Designing a minibinder against a VRR-NUC domain protein

The site on this target, a VRR-NUC domain-containing protein from Gutmannvirinae, poses a mixed chemical problem. Aromatic and aliphatic side chains lie among acidic and basic ones, so a binder must cover greasy surface while satisfying the polar groups beside it.

Target sequence: MHTENQIENYLKKQFEKIGAIVLKFTSPGTSGVPDRIIILPTGETIYVEVKKKGGLVAPLQQYWIDKLRKQGADAFIVWSYEDVDKLLDII

Starting binder, 94 residues: SLKRELLRRARELAKRFMEDPEAAEEFFAVFEEFRRRFEARGEMTRDVKKVFLYYDNLKRNYRYGKGVLSEEELAALRRNSTEALIERAERILA

In silico complex, binder last:
């Protein structure tokens, strides 16, 4: 199956094909924020945590994903190329 | 509507699942039943698909966490992620 890096590269390639900006997301002094921030051509923002198949989302990572979702932001976890394709289907 | 019915059933079972891991399969079964119903009626709109992606994230994360996370960590996941799913589903589908 694909590595986490392969899935990250696929995510970047596919979203850039539709005109999105894909950046590594960091928050200095804050642990566990999602790996990537994606700005769509519409200006909408999506946060994405990337894992390899069967990869565990750590409790702190899940905490931030839930917190972002409760704030009204779009935050997703992908474990495969298929998950990336499904995410592309809903934007 | 299917959206309203899903929200009603999911809300009821979410309360049980947040407090009792034994309710997990009943909670998941509601979403799987409605996925089939939305598909059968051609009603898998963009908003409905988004709700199911959030649900799929929760289900996989919970199942991947079993046997790895502590019981306290699993309980926190059940409560927090289920609450987040229901809140988002209500806002998306309302």
């Amino acid at each position: 199956m694909h590595t986490e890096n392969q899935i990250e590269n696929y995510l970047k390639k596919q979203f850039e094909k539709i005109g999105a900006i894909v950046l590594k997301f960091t928050s200095p002094g804050t642990s566990g924020v999602p790996d990537r921030i994606i700005i769509l051509p519409t200006g909408e923002t999506i946060y994405v945590e990337v894992k390899k198949k069967g990869g565990l989302v750590a409790p702190l990572q899940q905490y931030w994903i839930d917190k972002l979702r409760k704030q009204g932001a779009d935050a997703f976890i992908v474990w495969s190329y298929e998950d990336v394709d499904k995410l592309l289907d809903i934007i | 509507s299917l959206k309203r019915e899903l929200l009603r059933r999911a809300r009821e079972l979410a309360k049980r699942f947040m407090e009792d891991p034994e309710a997990a399969e009943e909670f998941f079964a509601v979403f799987e039943e409605f996925r089939r119903r939305f598909e059968a009626r051609g009603e898998m709109t963009r908003d409905v698909k988004k709700v199911f992606l959030y649900y799929d994230n929760l289900k996989r994360n919970y199942r991947y966490g079993k046997g790895v996370l502590s019981e306290e960590e699993l309980a926190a996941l059940r409560r927090n992620s289920t609450e987040a799913l229901i809140e988002r589903a209500e806002r998306i589908l309302a």

All structures and outcomes here are model predictions, untested by experiment.

The binder meets the target mainly through its third and fourth helices and the loop between them. Each candidate makes one mutation in the best design so far and is compared with that design.

1. What happens when binder glutamate 73, in helix 4, is changed to aspartate? Result: Predicted affinity is essentially unchanged. Both acids rest against target Pro59, so the shorter side chain seems sufficient. The starting design stays in place.

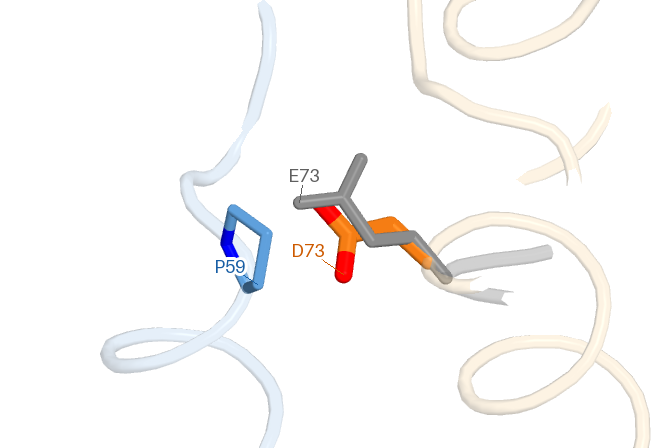
Glutamate 73 to aspartate beside target Pro59, with the old side chain gray, the new one orange and target residues blue. Dashes in these pictures mark polar contacts in a single prediction; the description keeps to bonds found in a majority of the models.

2. How does the binder respond to changing leucine 69 to methionine in the loop? Result: It is predicted to bind about as tightly. Leucine lies against target Leu56 and Pro59, whereas methionine reaches only Leu56. The Pro59 contact appears dispensable, but the mutation is not kept.

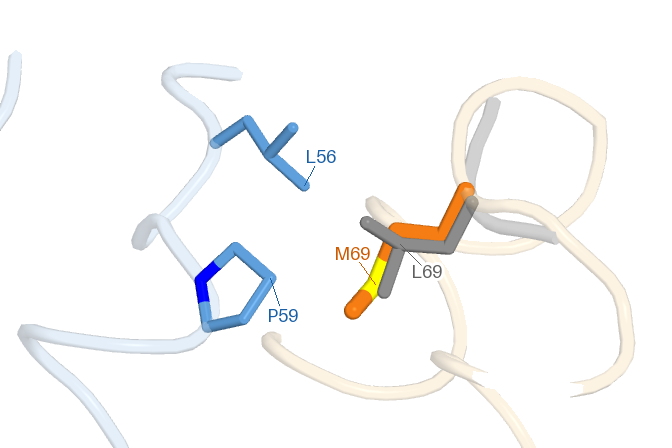
Leucine 69 to methionine, with target Leu56 and Pro59.

3. What does arginine 46 to lysine do in binder helix 3? Result: Predicted affinity holds steady, and arginine stays. Arginine leans on target Ile90 and Ile91. Lysine still covers Ile90 and hydrogen-bonds to the Ile91 backbone, apparently an even trade.

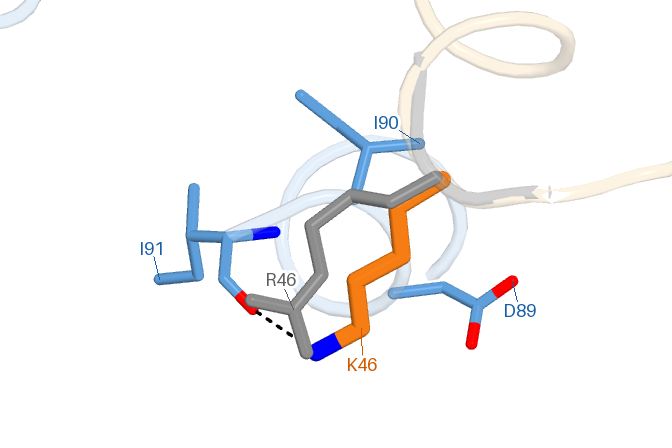
Arginine 46 to lysine, with target Asp89, Ile90 and Ile91.

4. One turn along, what follows from binder lysine 50 to methionine? Result: The candidate is predicted to bind more weakly and is dropped. Methionine preserves lysine's packing against target Phe76 and Ile90 but cannot form its salt bridge to target Asp74. The missing charge is the likely cost, although nearby contacts also shift.

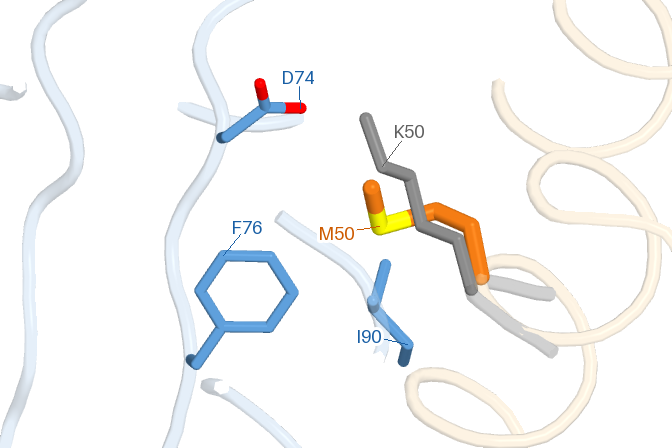
Lysine 50 to methionine, with target Asp74, Phe76 and Ile90.

5. What about valine 68 to serine in the binder's loop? Result: Predicted binding stays much the same, so valine remains. Either residue only grazes target Leu56, which probably explains why exchanging a greasy group for a polar one matters little.

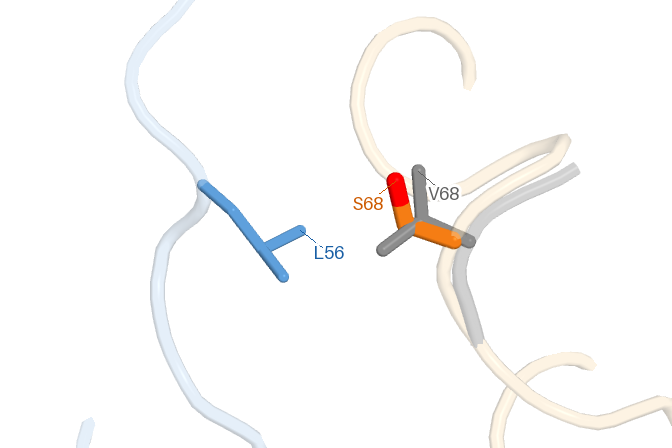
Valine 68 to serine, near target Leu56.

6. Back in helix 3, how does binder arginine 46 to asparagine fare? Result: There is no appreciable change in predicted affinity, and the mutation is set aside. Asparagine gives up target Ile91 but still meets Ile90, as arginine and lysine do. This position seems to need neither length nor positive charge.

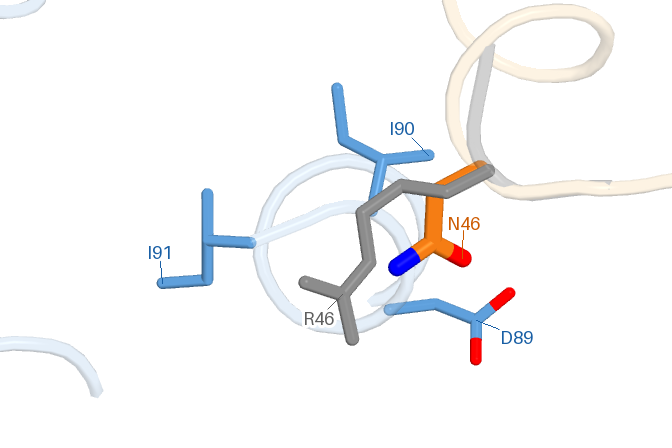
Arginine 46 to asparagine, with target Asp89, Ile90 and Ile91.

7. What comes of asparagine 80 to glutamine in binder helix 4? Result: Predicted affinity is about level, and asparagine is retained. Asparagine only skims target Asp66 and Lys70, while the longer glutamine packs against target Tyr63 and Asp66 and hydrogen-bonds to Asp66. Among other shifts, binder Ser81 loses its backbone hydrogen bond to that aspartate, so gains and losses may cancel.

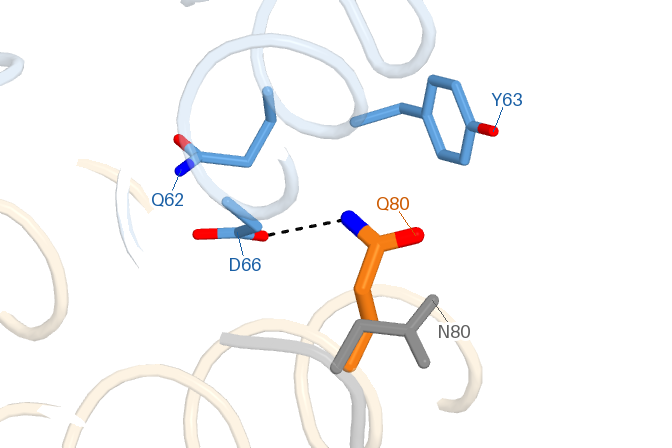
Asparagine 80 to glutamine, with target Gln62, Tyr63 and Asp66.

8. What is the effect of glycine 65 to alanine, late in binder helix 3? Result: Predicted affinity rises, and this becomes the best design so far. The contacts offer little explanation, since both residues merely brush target Leu56. Elsewhere, binder Leu77 settles against target Gln62, while binder Glu73 and Arg91 lose contacts. Alanine favors helices more than glycine does, so it may steady the binder's own structure.

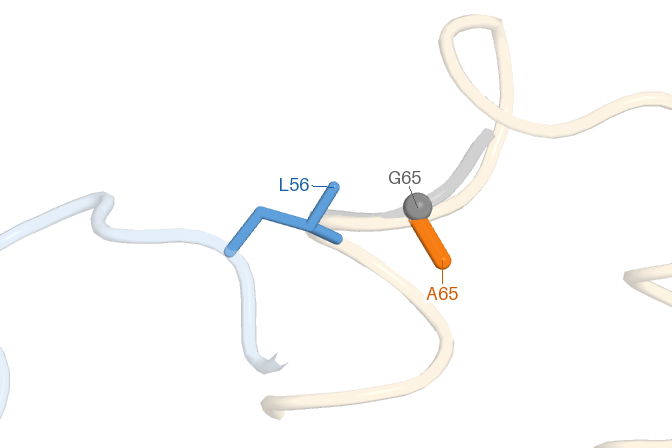
Glycine 65 to alanine, near target Leu56.

9. With Ala65 in place, what does binder asparagine 61 to serine do in helix 3? Result: This candidate is predicted to bind more tightly and takes over as the best design so far. Asparagine packs against target Val57 and Trp79 and hydrogen-bonds to target Gln62. Serine keeps only the hydrogen bond. A smaller polar side chain may let the surrounding surfaces fit together more comfortably.

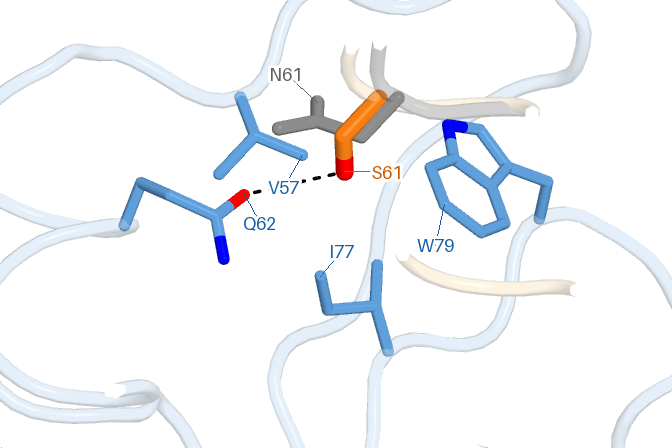
Asparagine 61 to serine, with target Val57, Gln62, Ile77 and Trp79.

10. How does asparagine 57 to leucine, also in binder helix 3, turn out? Result: Predicted affinity falls sharply, and the mutation is discarded. Asparagine sits against target Ile77, hydrogen-bonding to its backbone and to target Arg69. Leucine is similar in size and packs against target Phe76, Ile77 and Trp79, but its side chain cannot hydrogen-bond. It probably leaves those polar groups covered without partners, a cost the extra packing does not repay.

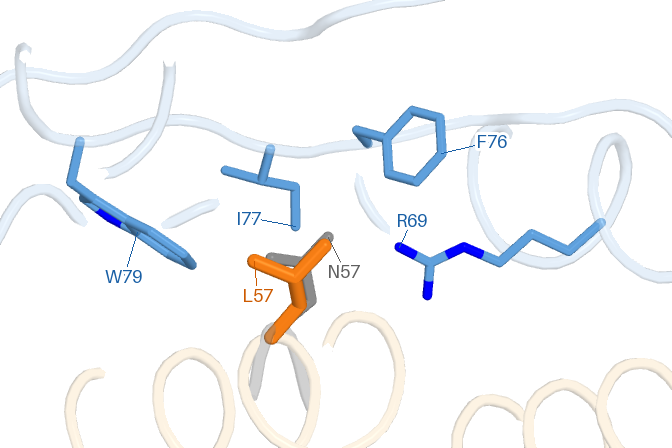
Asparagine 57 to leucine, with target Arg69, Phe76, Ile77 and Trp79.

11. In helix 4, what happens with binder leucine 77 to histidine? Result: The candidate is predicted to bind about equally well and is not adopted. Leucine now hardly reaches target Gln62, whereas the histidine ring lies against it. Closer contact with this polar side chain seems to add little.

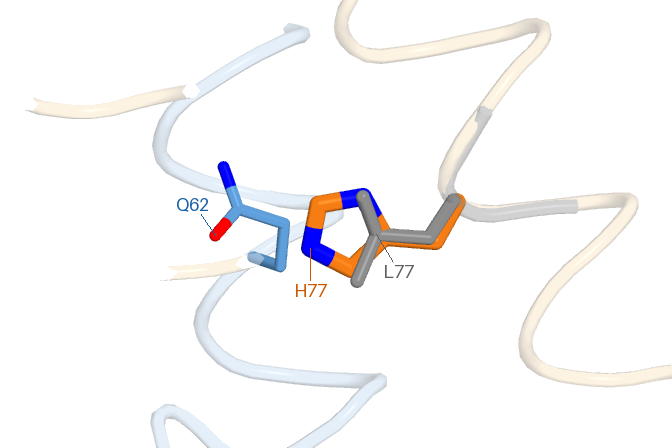
Leucine 77 to histidine, beside target Gln62.

12. What does arginine 91 to lysine do near the end of the binder? Result: Predicted affinity hardly moves, so arginine stays. Arginine makes only glancing contact with target Lys70, Gln71 and Gly72, and lysine with Lys70 alone. Exchanging bases at this fringe presumably puts little at stake.

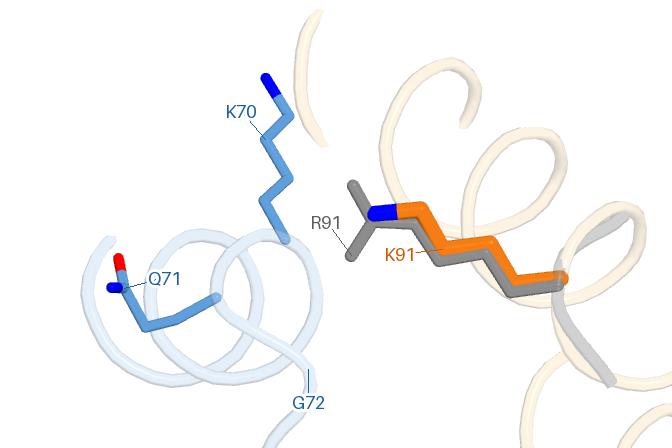
Arginine 91 to lysine, with target Lys70, Gln71 and Gly72.

13. What follows from arginine 88 to threonine in binder helix 4? Result: Binding is predicted to be comparable, and the mutation is left behind. Arginine packs against target Arg69 and Gly72, hydrogen-bonds to the Gly72 backbone and forms a salt bridge with target Asp74. Threonine only skims Arg69. The contacts do not explain this tolerance, though binder Lys50 and Tyr54 may already satisfy Asp74.

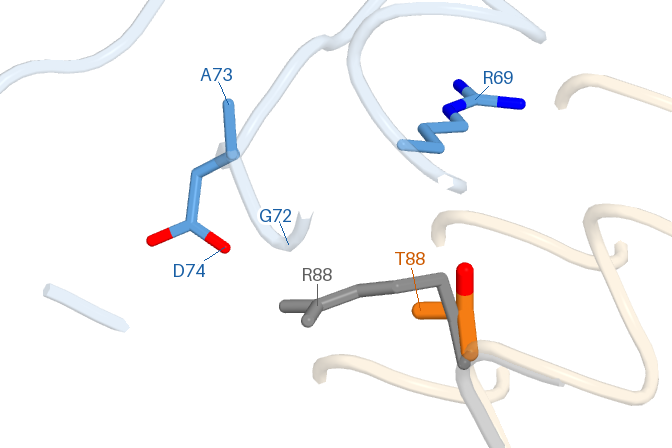
Arginine 88 to threonine, with target Arg69, Gly72, Ala73 and Asp74.

14. How does the design respond to tyrosine 54 to lysine in binder helix 3? Result: It is predicted to bind more weakly, so tyrosine is kept. Both side chains lie against target Arg69 and Phe76, and lysine replaces tyrosine's hydrogen bond to target Asp74 with a salt bridge. A flat ring probably suits these neighbors better than a flexible chain that brings more positive charge toward Arg69.

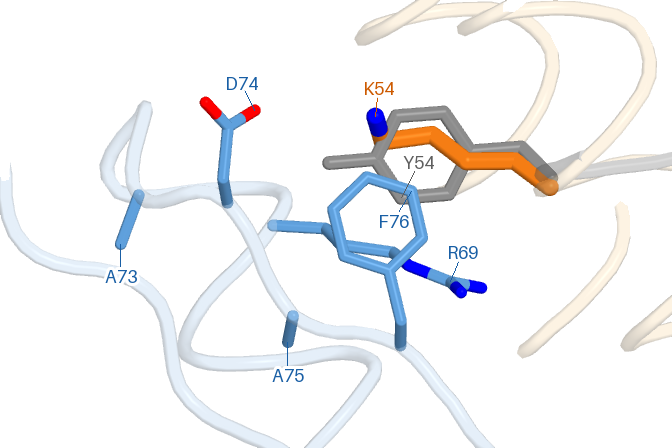
Tyrosine 54 to lysine, with target Arg69, Ala73, Asp74, Ala75 and Phe76.

15. What about binder serine 61 to arginine? Result: Predicted affinity falls steeply, and serine stays. Arginine retains the hydrogen bond to target Gln62, adds a salt bridge to target Asp66 and presses against target Val57, Gln62, Ile77 and Trp79. It also puts its charge close to target Arg69. Repulsion and crowding are plausible causes, and crowding fits the predicted order of serine, then asparagine, then arginine.

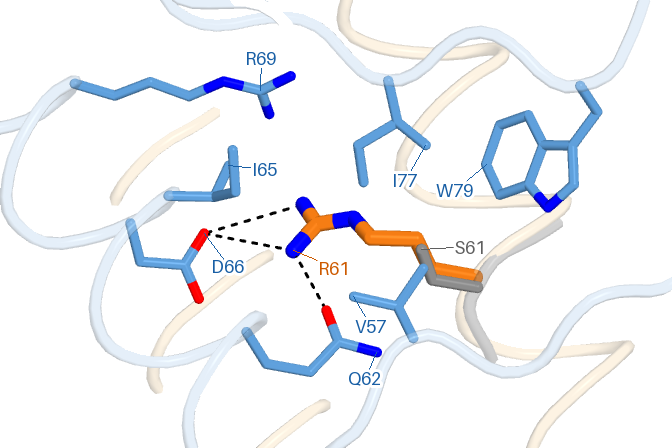
Serine 61 to arginine, with target Val57, Gln62, Ile65, Asp66, Arg69, Ile77 and Trp79.

16. What does arginine 60 to histidine do in binder helix 3? Result: Predicted affinity is largely unaffected, and the mutation is not carried forward. Histidine keeps arginine's packing against target Trp79 but loses the salt bridge to target Asp83, suggesting that this charge pair contributes little.

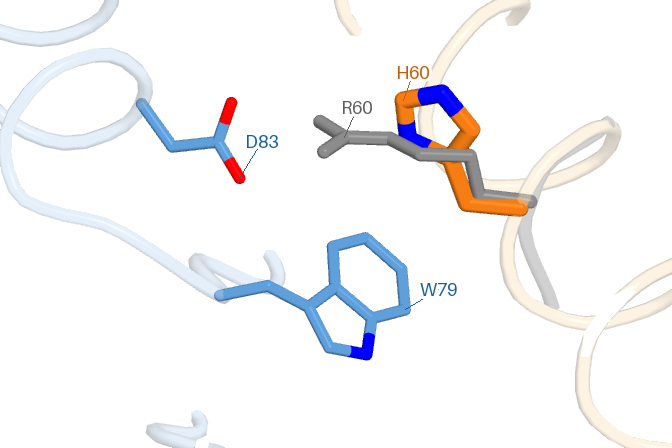
Arginine 60 to histidine, with target Trp79 and Asp83.

The best design overall is candidate 9, which combines glycine 65 to alanine with asparagine 61 to serine. It is predicted to bind much more tightly than the starting design, and its interface is modelled with confidence.

Final binder: SLKRELLRRARELAKRFMEDPEAAEEFFAVFEEFRRRFEARGEMTRDVKKVFLYYDNLKRSYRYAKGVLSEEELAALRRNSTEALIERAERILA

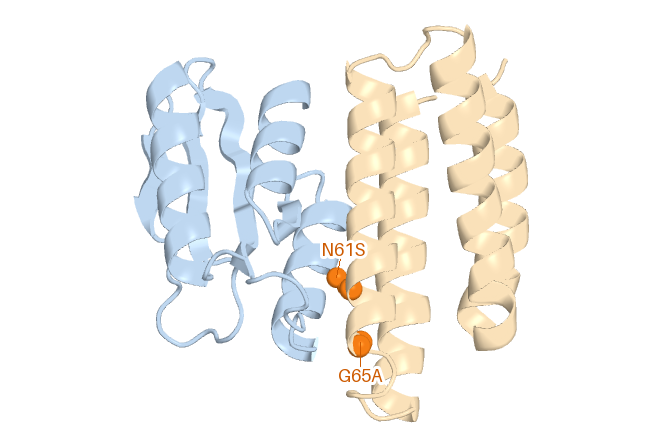
The whole final complex, with the target pale blue, the binder pale orange and the side chains that differ from the start as orange spheres.

The predictions favor a binder whose third helix matches both the greasy and the polar groups around target Phe76. They favor a lysine at binder position 50 to pair with target Asp74, a tyrosine at 54 against target Arg69 and Phe76, and an asparagine at 57 to hydrogen-bond with target Arg69 and the Ile77 backbone. Position 61 does best with a small polar side chain facing target Gln62, and 65 with alanine rather than glycine. Binder Lys49, Leu53, Tyr64, Ser81, Glu83 and Ala84 also line the interface, but no candidate tests them.

Binder positions 46, 60, 68, 69, 73, 77, 80, 88 and 91 tolerate the substitutions tried. The predictions argue against removing the charge at 50, trading the ring at 54 for lysine, making 57 hydrophobic or placing a bulky positive residue at 61. On this surface, extra contacts alone do not raise predicted affinity.